Student: The target is uroporphyrin-III C-methyltransferase from Bacillales, with this sequence: MVIQLKRIYEETEEKEGRRVLVDGVWPRGIAKDKAKVDEWARDVAPSKQLRQWFSHDPEKFDEFKEKYKQELEQNTEQAEALDQLKQTVREQNKQVTLVFAAKEETYNHARVLKEILDRQPKDS

The binder is a nanobody that starts as: EVQLVESGGGLVQPGRSLTLSCAASGFTILNLWVGWYRQAPGKQRELVAAIKGDRTTYADSVKGRFTISRDNAKNSIYLQMNSLRPEDTALYYCAARRELLEKTYWGQGTQVTVSS

Predicted starting complex, target first:
Amino acid sequence: MVIQLKRIYEETEEKEGRRVLVDGVWPRGIAKDKAKVDEWARDVAPSKQLRQWFSHDPEKFDEFKEKYKQELEQNTEQAEALDQLKQTVREQNKQVTLVFAAKEETYNHARVLKEILDRQPKDS
Amino acid sequence: EVQLVESGGGLVQPGRSLTLSCAASGFTILNLWVGWYRQAPGKQRELVAAIKGDRTTYADSVKGRFTISRDNAKNSIYLQMNSLRPEDTALYYCAARRELLEKTYWGQGTQVTVSS
């Protein structure tokens, strides 16, 4: 099983496992009772300042990854949220879908989280 | 600017104690593995002790004699070294592991010499 990425606006499928929303704000246009989100990991998202600076610009993505990783290590709330997300992925045997709202499906923070989660040791 | 600054090294007699300190600036150690390594002349650098949160690890050669601790308010770690032996003589380095960035930051080191 692999960790999946999916836009919240796409139709859900059976093999998505636990659906974890990784955005800092609730996506526009979808009610919480219809989103089929199992967990809202609000605090794992990039800071508002970092998100605004990045604006999903592909030319900034490498620098965004470094800055976001710095936040995840240095901000206590984001660090705790990442640790919880790592635990969820281990408990679900990687049957987890990271859900996000951005139209940019490649150069986004959910991809960075997937890279981090794919690299964690199995029993760490 | 990211820095780790060690202090507290010196010359002591066998059986005595020293406390090493390492202060971090430019980043917080709160959520990182931080620790002490040592290197004697002509030998490879070895882990002495490390701490992250409440978790600690020690090299077998120092268990029961050395204690690592941290002070989050001072962004610092300490190594209490008791019952020092001549084989503990080494340059002691503070290190912080930036796992997500795949980097390790090192201090300049502080010399500990255990001799009669």

Where do they meet?

Tutor: Every structure and outcome here is computed, with no binding measured. The site is mostly helical, covering the target's Glu66, Lys69, Gln70, Glu73, Gln74 and Ala79, along with Ile116 and Arg119. Numbering runs sequentially along each chain rather than following an antibody scheme.

In the binder's CDR1 loop, Thr28 meets target Gln74, Asn31 reaches Glu73 and Ala79, and Leu32 rests on Glu73. In CDR3, Leu100 and Leu101 lie against the helical surface, while the backbones of Glu99 and Leu100 hydrogen-bond to target Glu73. Binder Arg98, Glu102 and Lys103 form salt bridges with target Glu73, Arg119 and Glu66, respectively.

Student: Taking that as the parent sequence, what does L100W/E102W do?

Tutor: Predicted affinity falls sharply. In the parent, Leu100 fits against target Lys69, Glu73 and Ile116, and Glu102 pairs with Arg119. The variant has no reliable pose, so its contacts are unknown. Tryptophan may be too bulky at 100, and it cannot supply the negative charge at 102.

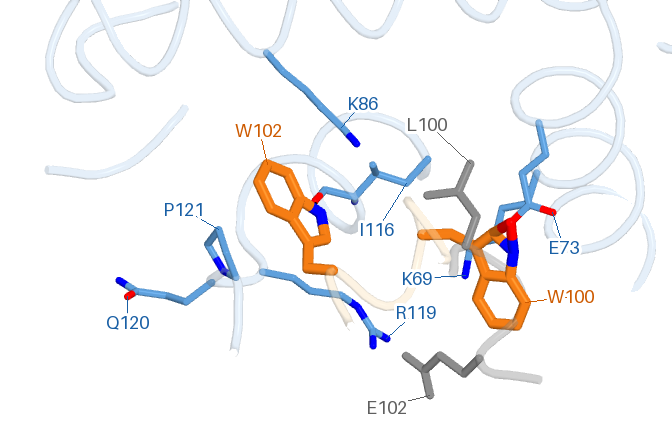
L100W/E102W near target Lys69, Glu73, Ile116 and Arg119, with old side chains gray, new ones orange and target residues blue. Here and below, any dashes link polar atoms that lie close in one sampled model; only those that persist from model to model count as bonds in the text.

Student: What about T28P/N31R?

Tutor: Predicted affinity is about unchanged, so the parent sequence stays. Pro28 still touches target Gln74, and Arg31 still touches Ala79, but the hydrogen bonds from both positions disappear. Binder Glu99 and Leu100 also lose their backbone bonds to target Glu73, while Leu100 gains contact with Leu82. That added packing may offset the losses.

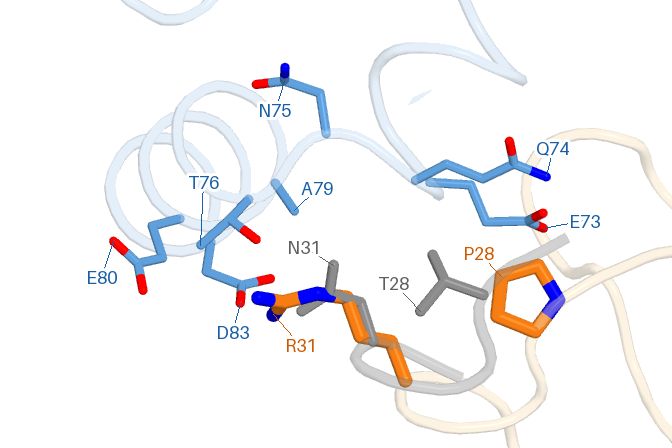
T28P/N31R beside target Glu73, Gln74 and Ala79.

Student: And T28N/R98N?

Tutor: This pair is predicted to destabilize the complex. The variant cannot be placed with confidence, but a short, neutral asparagine cannot reproduce Arg98's salt bridge to target Glu73 and probably covers less surface. Thr28's contact with target Gln74 may suffer too.

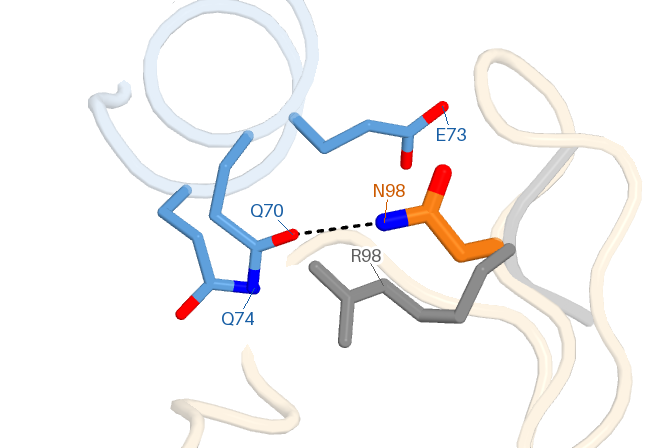
R98N with target Gln70, Glu73 and Gln74.

Student: How does L32T/E99R/L101N fare?

Tutor: Predicted affinity falls a long way, and no dependable pose emerges. Smaller polar residues replace Leu32, which touches target Glu73, and Leu101, which spans Glu66, Lys69 and Gln70. Even charged side chains have hydrocarbon stems that leucine can cover, so lost packing is plausible, though the charge reversal at 99 could also matter.

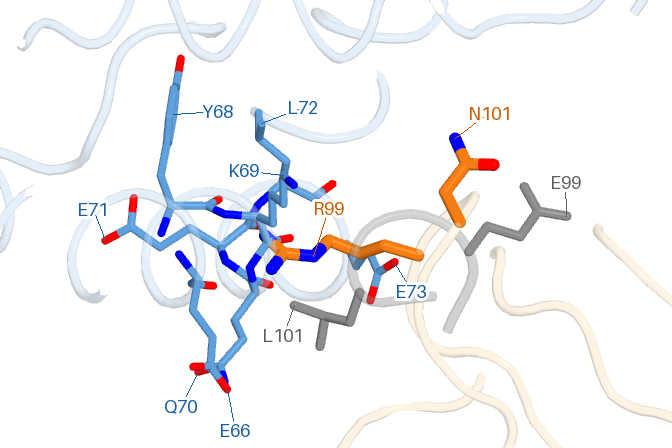
L101N and E99R laid onto the parent's pose, near target Glu66, Lys69, Gln70 and Glu73.

Student: What happens with T28P/N31I/T104W?

Tutor: It is predicted to destabilize the complex greatly, leaving the binding geometry uncertain. Pro28 is tolerated alongside Arg31, which points suspicion toward the other substitutions. Isoleucine lacks the amide of Asn31, a hydrogen-bond partner of the target's Glu73 backbone. Thr104 has no consistent target contact, so the contacts say little about tryptophan there.

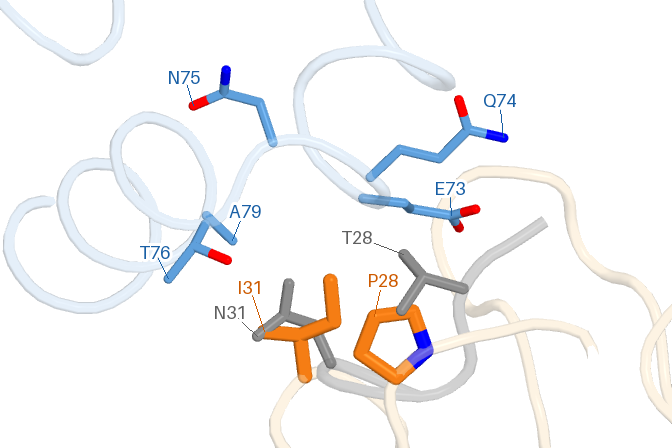
N31I and T28P beside target Glu73, Gln74 and Ala79.

Student: What does R98H/L100A give?

Tutor: A steep fall in predicted affinity, with no trustworthy pose. Histidine is shorter than arginine and mostly neutral, so the salt bridge to target Glu73 probably goes. Alanine keeps little of the side chain that Leu100 sets against target Lys69, Glu73 and Ile116. Either loss could contribute.

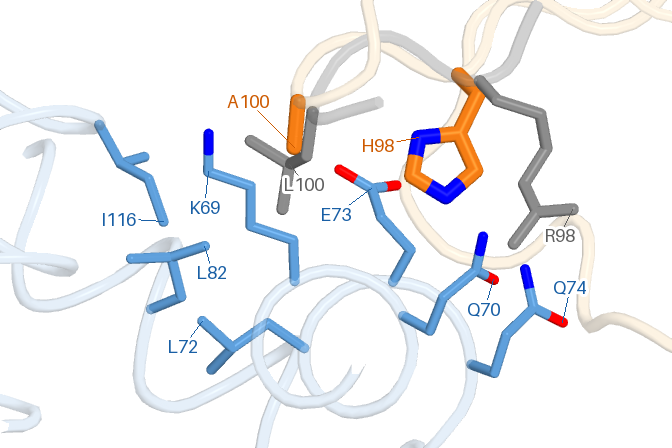
R98H/L100A among target Lys69, Glu73, Gln74 and Ile116.

Student: And N31Y/E102R?

Tutor: Predicted affinity falls heavily, and the new contacts cannot be assigned. Glu102 normally pairs with target Arg119, so arginine there would turn an attraction into a likely repulsion. Tyrosine may also be too large for Asn31's place beside target Ala79.

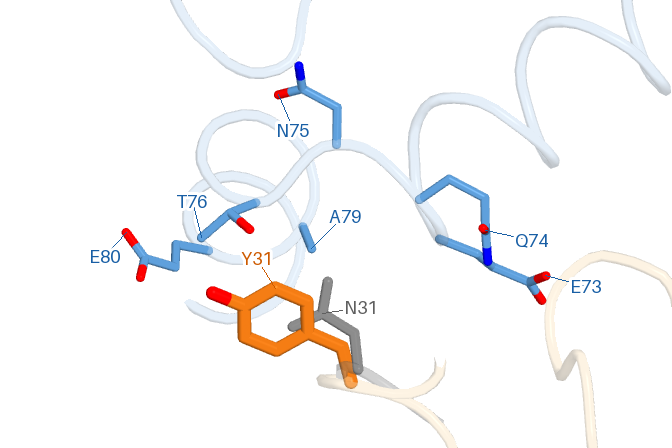
N31Y laid onto the parent's pose, near target Glu73, Thr76 and Ala79.

Student: How about T28L/L32I?

Tutor: Predicted affinity rises, and this becomes the parent sequence. Leu28 keeps the backbone hydrogen bond and packing with target Gln74, and Ile32 still rests on Glu73. Elsewhere, binder Leu100 gains target Leu82, Leu101 leaves Glu66, and the backbone bonds from 99 and 100 to Glu73 disappear. The loops may settle into a better nonpolar fit, but these mixed changes don't clearly explain the gain.

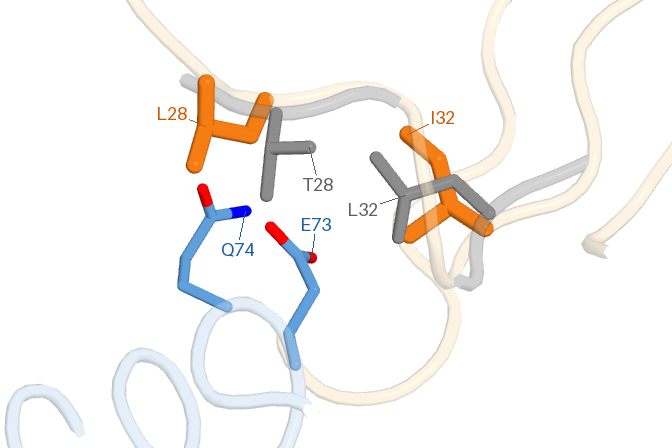
T28L/L32I against target Glu73 and Gln74.

Student: From that parent, what does L28T/N31L/R98F do?

Tutor: It is predicted to stabilize the complex, and all three substitutions carry forward. Thr28 keeps just the backbone bond to target Gln74. Leu31 gives up asparagine's hydrogen bond and its Ala79 contact to lie against target Glu73 and Gln74. Phe98 covers the same pair, replacing a salt bridge.

The backbones of binder Glu99 and Leu100 regain their bonds to Glu73, and Leu101 returns to target Glu66, although Leu100 loses Leu82. One reading is that nonpolar groups cover the stems of Glu73 and Gln74 while the binder's backbone satisfies the carboxylate. No single substitution can take the credit.

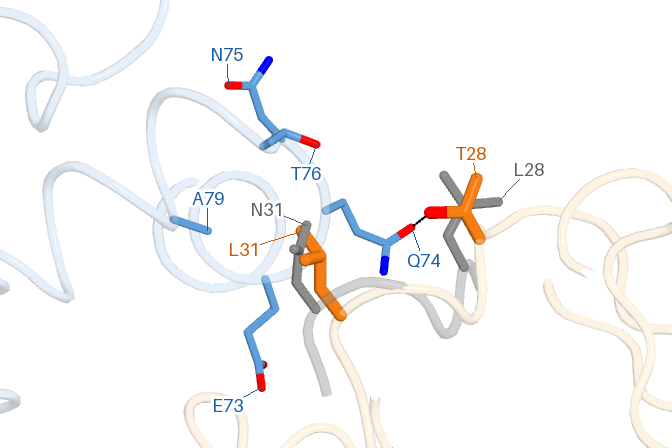
N31L and L28T near target Glu73, Gln74 and Ala79.

Student: What about L31G/I32Y?

Tutor: Predicted affinity falls sharply, and the binder has no convincing placement. Glycine removes the side chain that covers target Glu73 and Gln74 and may loosen CDR1. Ile32 only grazes those residues, so tyrosine might crowd them or alter the loop's shape.

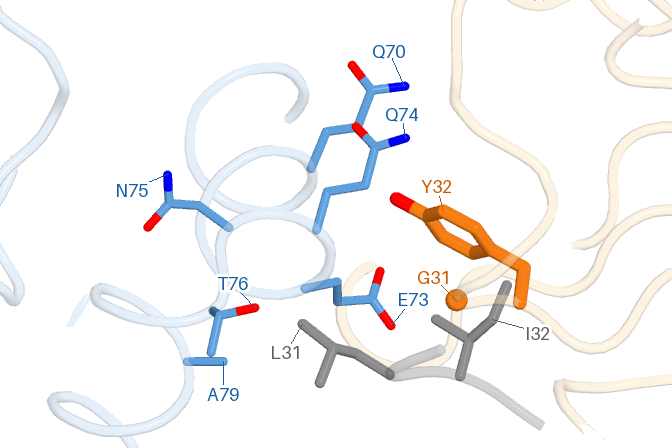
L31G/I32Y with target Gln70, Glu73 and Gln74.

Student: And L31R/D54G?

Tutor: Here predicted affinity falls. Arg31 contacts target Thr76 and Ala79 instead of Glu73 and Gln74, and binder Leu101 loses a backbone hydrogen bond to Glu73 that it makes in this parent. Position 54, in CDR2, has no persistent target contact either way. The shifted packing at 31 seems the likelier cause, though glycine could act indirectly.

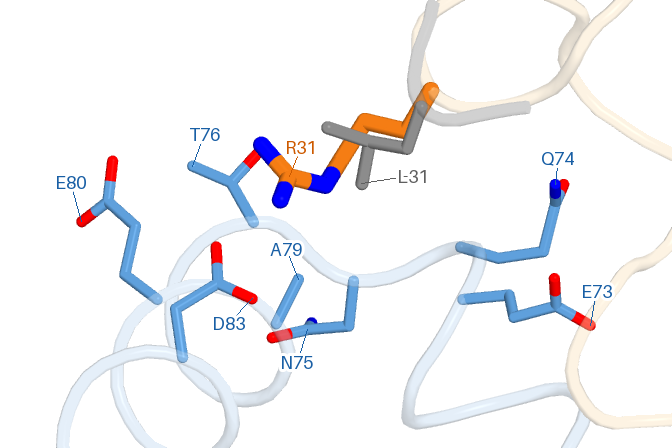
L31R beside target Glu73, Gln74, Thr76 and Ala79.

Student: What comes of T28V/E99D/L101I?

Tutor: The variant is predicted to destabilize the complex strongly. Yet Val28 and Asp99 keep their backbone bonds to target Gln74 and Glu73, and Ile101 still touches Glu66, Lys69 and Gln70. Only the backbone bond from 101 to Glu73 goes, which hardly accounts for so large a drop. Similar side chains may reach the same neighbors while fitting them less well.

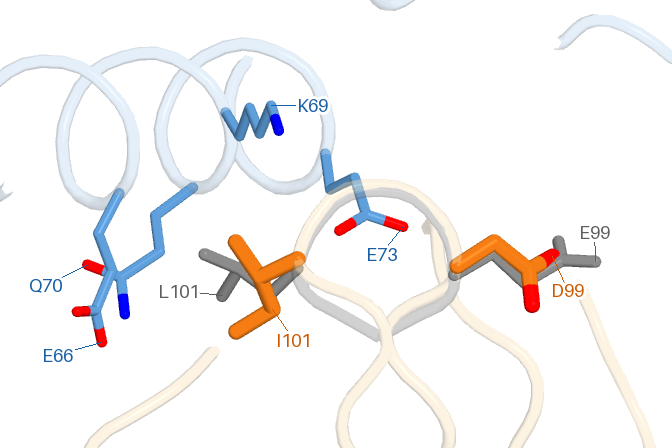
L101I and E99D against target Glu66, Lys69, Gln70 and Glu73.

Student: How does E99R/L101R/E102Q compare?

Tutor: Predicted affinity falls far below the parent's, with no reliable pose. CDR3 loses two negative charges and gains two positive ones near target Lys69 and Arg119, which may be repulsive. It also gives up Leu101's nonpolar side chain and the charge behind Glu102's salt bridge.

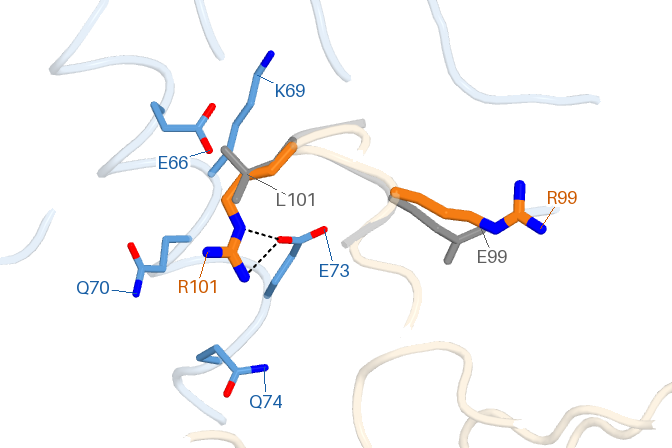
L101R and E99R near target Glu66, Lys69, Gln70 and Glu73.

Student: What does T28K/I32L do?

Tutor: Predicted affinity rises, making this the parent sequence. Lys28 keeps the backbone bond to target Gln74, and Leu32, like isoleucine, only brushes Glu73 and Gln74. The contacts don't explain the gain. Binder Leu101 even loses its backbone bond to Glu73, which suggests that bond is dispensable.

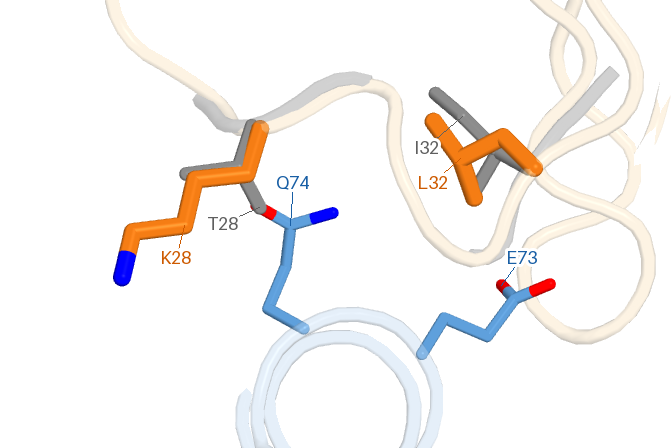
T28K/I32L beside target Glu73 and Gln74.

Student: And E99G/L101Y?

Tutor: That pair is predicted to destabilize the complex severely, and its pose is unresolved. Glu99 binds target Glu73 through its backbone, which glycine retains but may make too flexible. Tyrosine's broad ring may also fit poorly where Leu101 lies across target Glu66, Lys69 and Gln70.

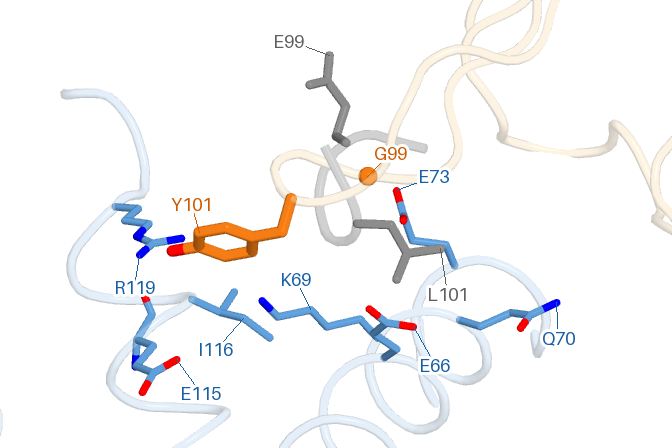
E99G/L101Y laid onto the parent's pose, with target Glu66, Lys69, Gln70 and Glu73.

Student: What about F98L/L101T?

Tutor: Predicted affinity falls steeply. Leu98 still touches target Glu73 but misses Gln74, which phenylalanine reaches. Thr101 keeps target Lys69 and loses Glu66 and Gln70. Both smaller side chains cover less of the helix, a likely reason for the drop, though their shares can't be separated.

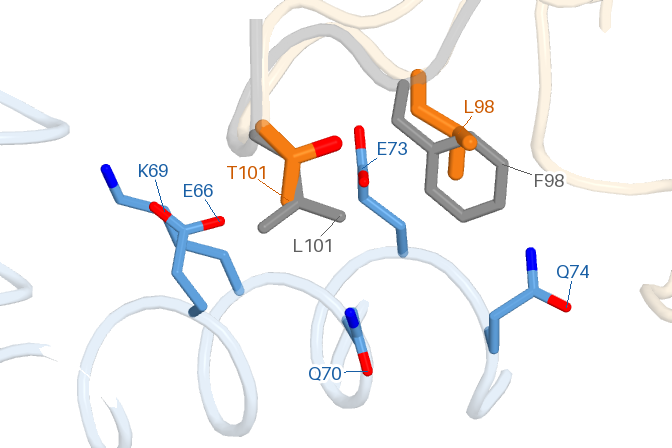
F98L/L101T along target Glu66, Lys69, Gln70, Glu73 and Gln74.

Student: How does K28G/L100D/L101I fare?

Tutor: There is a large fall in predicted affinity, and no dependable pose. Asp100 would put a negative charge where leucine nestles among target Lys69, Leu72, Glu73 and Ile116. Burying it beside nonpolar residues and another carboxylate is probably costly. Gly28 and Ile101 may add to the loss.

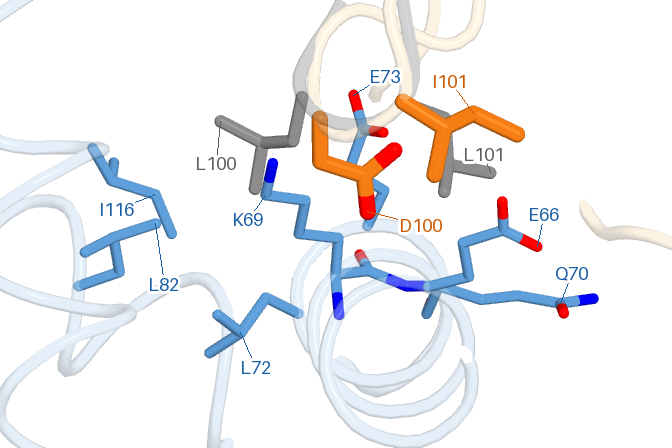
L100D and L101I laid onto the parent's pose, among target Lys69, Leu72, Glu73 and Ile116.

Student: And L32F/L101R/E102D?

Tutor: It is predicted to destabilize the complex greatly, with contacts too uncertain to read. Arg101 could in principle pair with target Glu66, yet both variants carrying it fare badly. Asp102 keeps its charge but may fall short of target Arg119, and Phe32 adds bulk close to the interface.

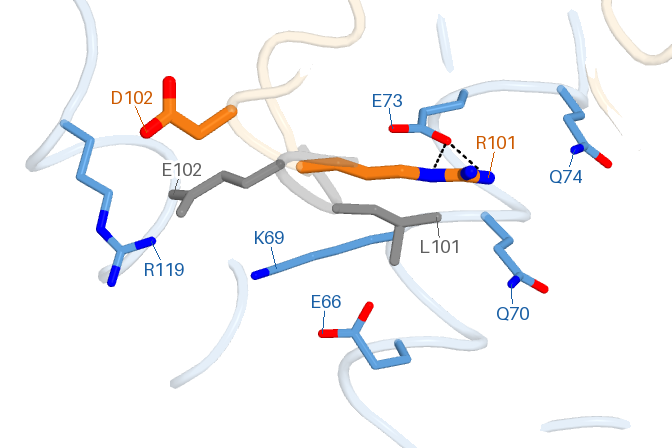
L101R and E102D near target Glu66, Lys69, Gln70 and Arg119.

Student: What happens with K28P/F98R?

Tutor: Predicted affinity falls sharply. Arg98 restores the salt bridge to target Glu73 but gives up the ring's packing over Glu73 and Gln74. Pro28, which has no backbone NH, loses the bond to Gln74. Binder Glu99 also loses its bond to Glu73, and Leu101 leaves Gln70. New contacts from binder Leu32 to Glu73, and from Leu100 to Lys69 and Leu82, don't compensate. Since proline is tolerated in an earlier background, losing Phe98 may matter more.

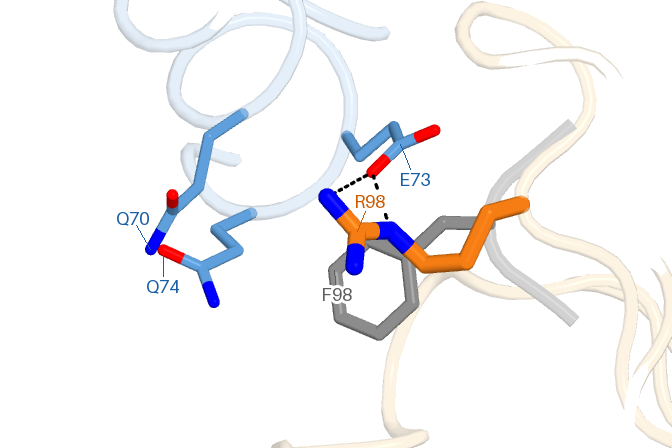
F98R with target Gln70, Glu73 and Gln74.

Student: Which design comes out best overall?

Tutor: The parent sequence produced by T28K/I32L. Its net changes from the start are T28K/N31L/R98F, its predicted affinity is far higher, and its interface is modelled with moderate confidence. It reads: EVQLVESGGGLVQPGRSLTLSCAASGFKILLLWVGWYRQAPGKQRELVAAIKGDRTTYADSVKGRFTISRDNAKNSIYLQMNSLRPEDTALYYCAARFELLEKTYWGQGTQVTVSS

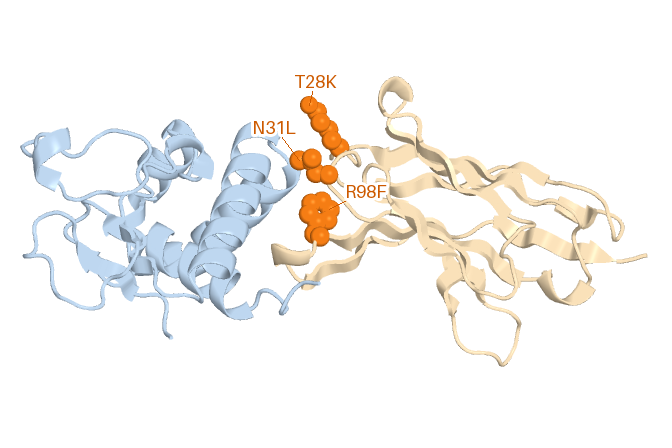
The whole final complex, with the target pale blue, the binder pale orange and the side chains of T28K/N31L/R98F as orange spheres.

Student: So what does this target want from a binder?

Tutor: The predictions favor nonpolar cover over a largely polar helical face. Binder Leu31 and Phe98 lie over target Glu73 and Gln74, Leu100 fits among Lys69, Leu72, Glu73 and Ile116, and Leu101 spans Glu66, Lys69 and Gln70. Polar contacts complete the interface: backbone bonds from binder 99 and 100 to Glu73, another from 28 to Gln74, and a salt bridge from Glu102 to target Arg119. Position 28 accepts varied side chains, and 32 suits leucine or isoleucine.

They disfavor replacing either CDR3 leucine, changing Glu99 or Glu102, trading Leu31 or Phe98 for something smaller or charged, and putting an aromatic ring at 32. Every variant combines substitutions, so these preferences are inferred from patterns across the series.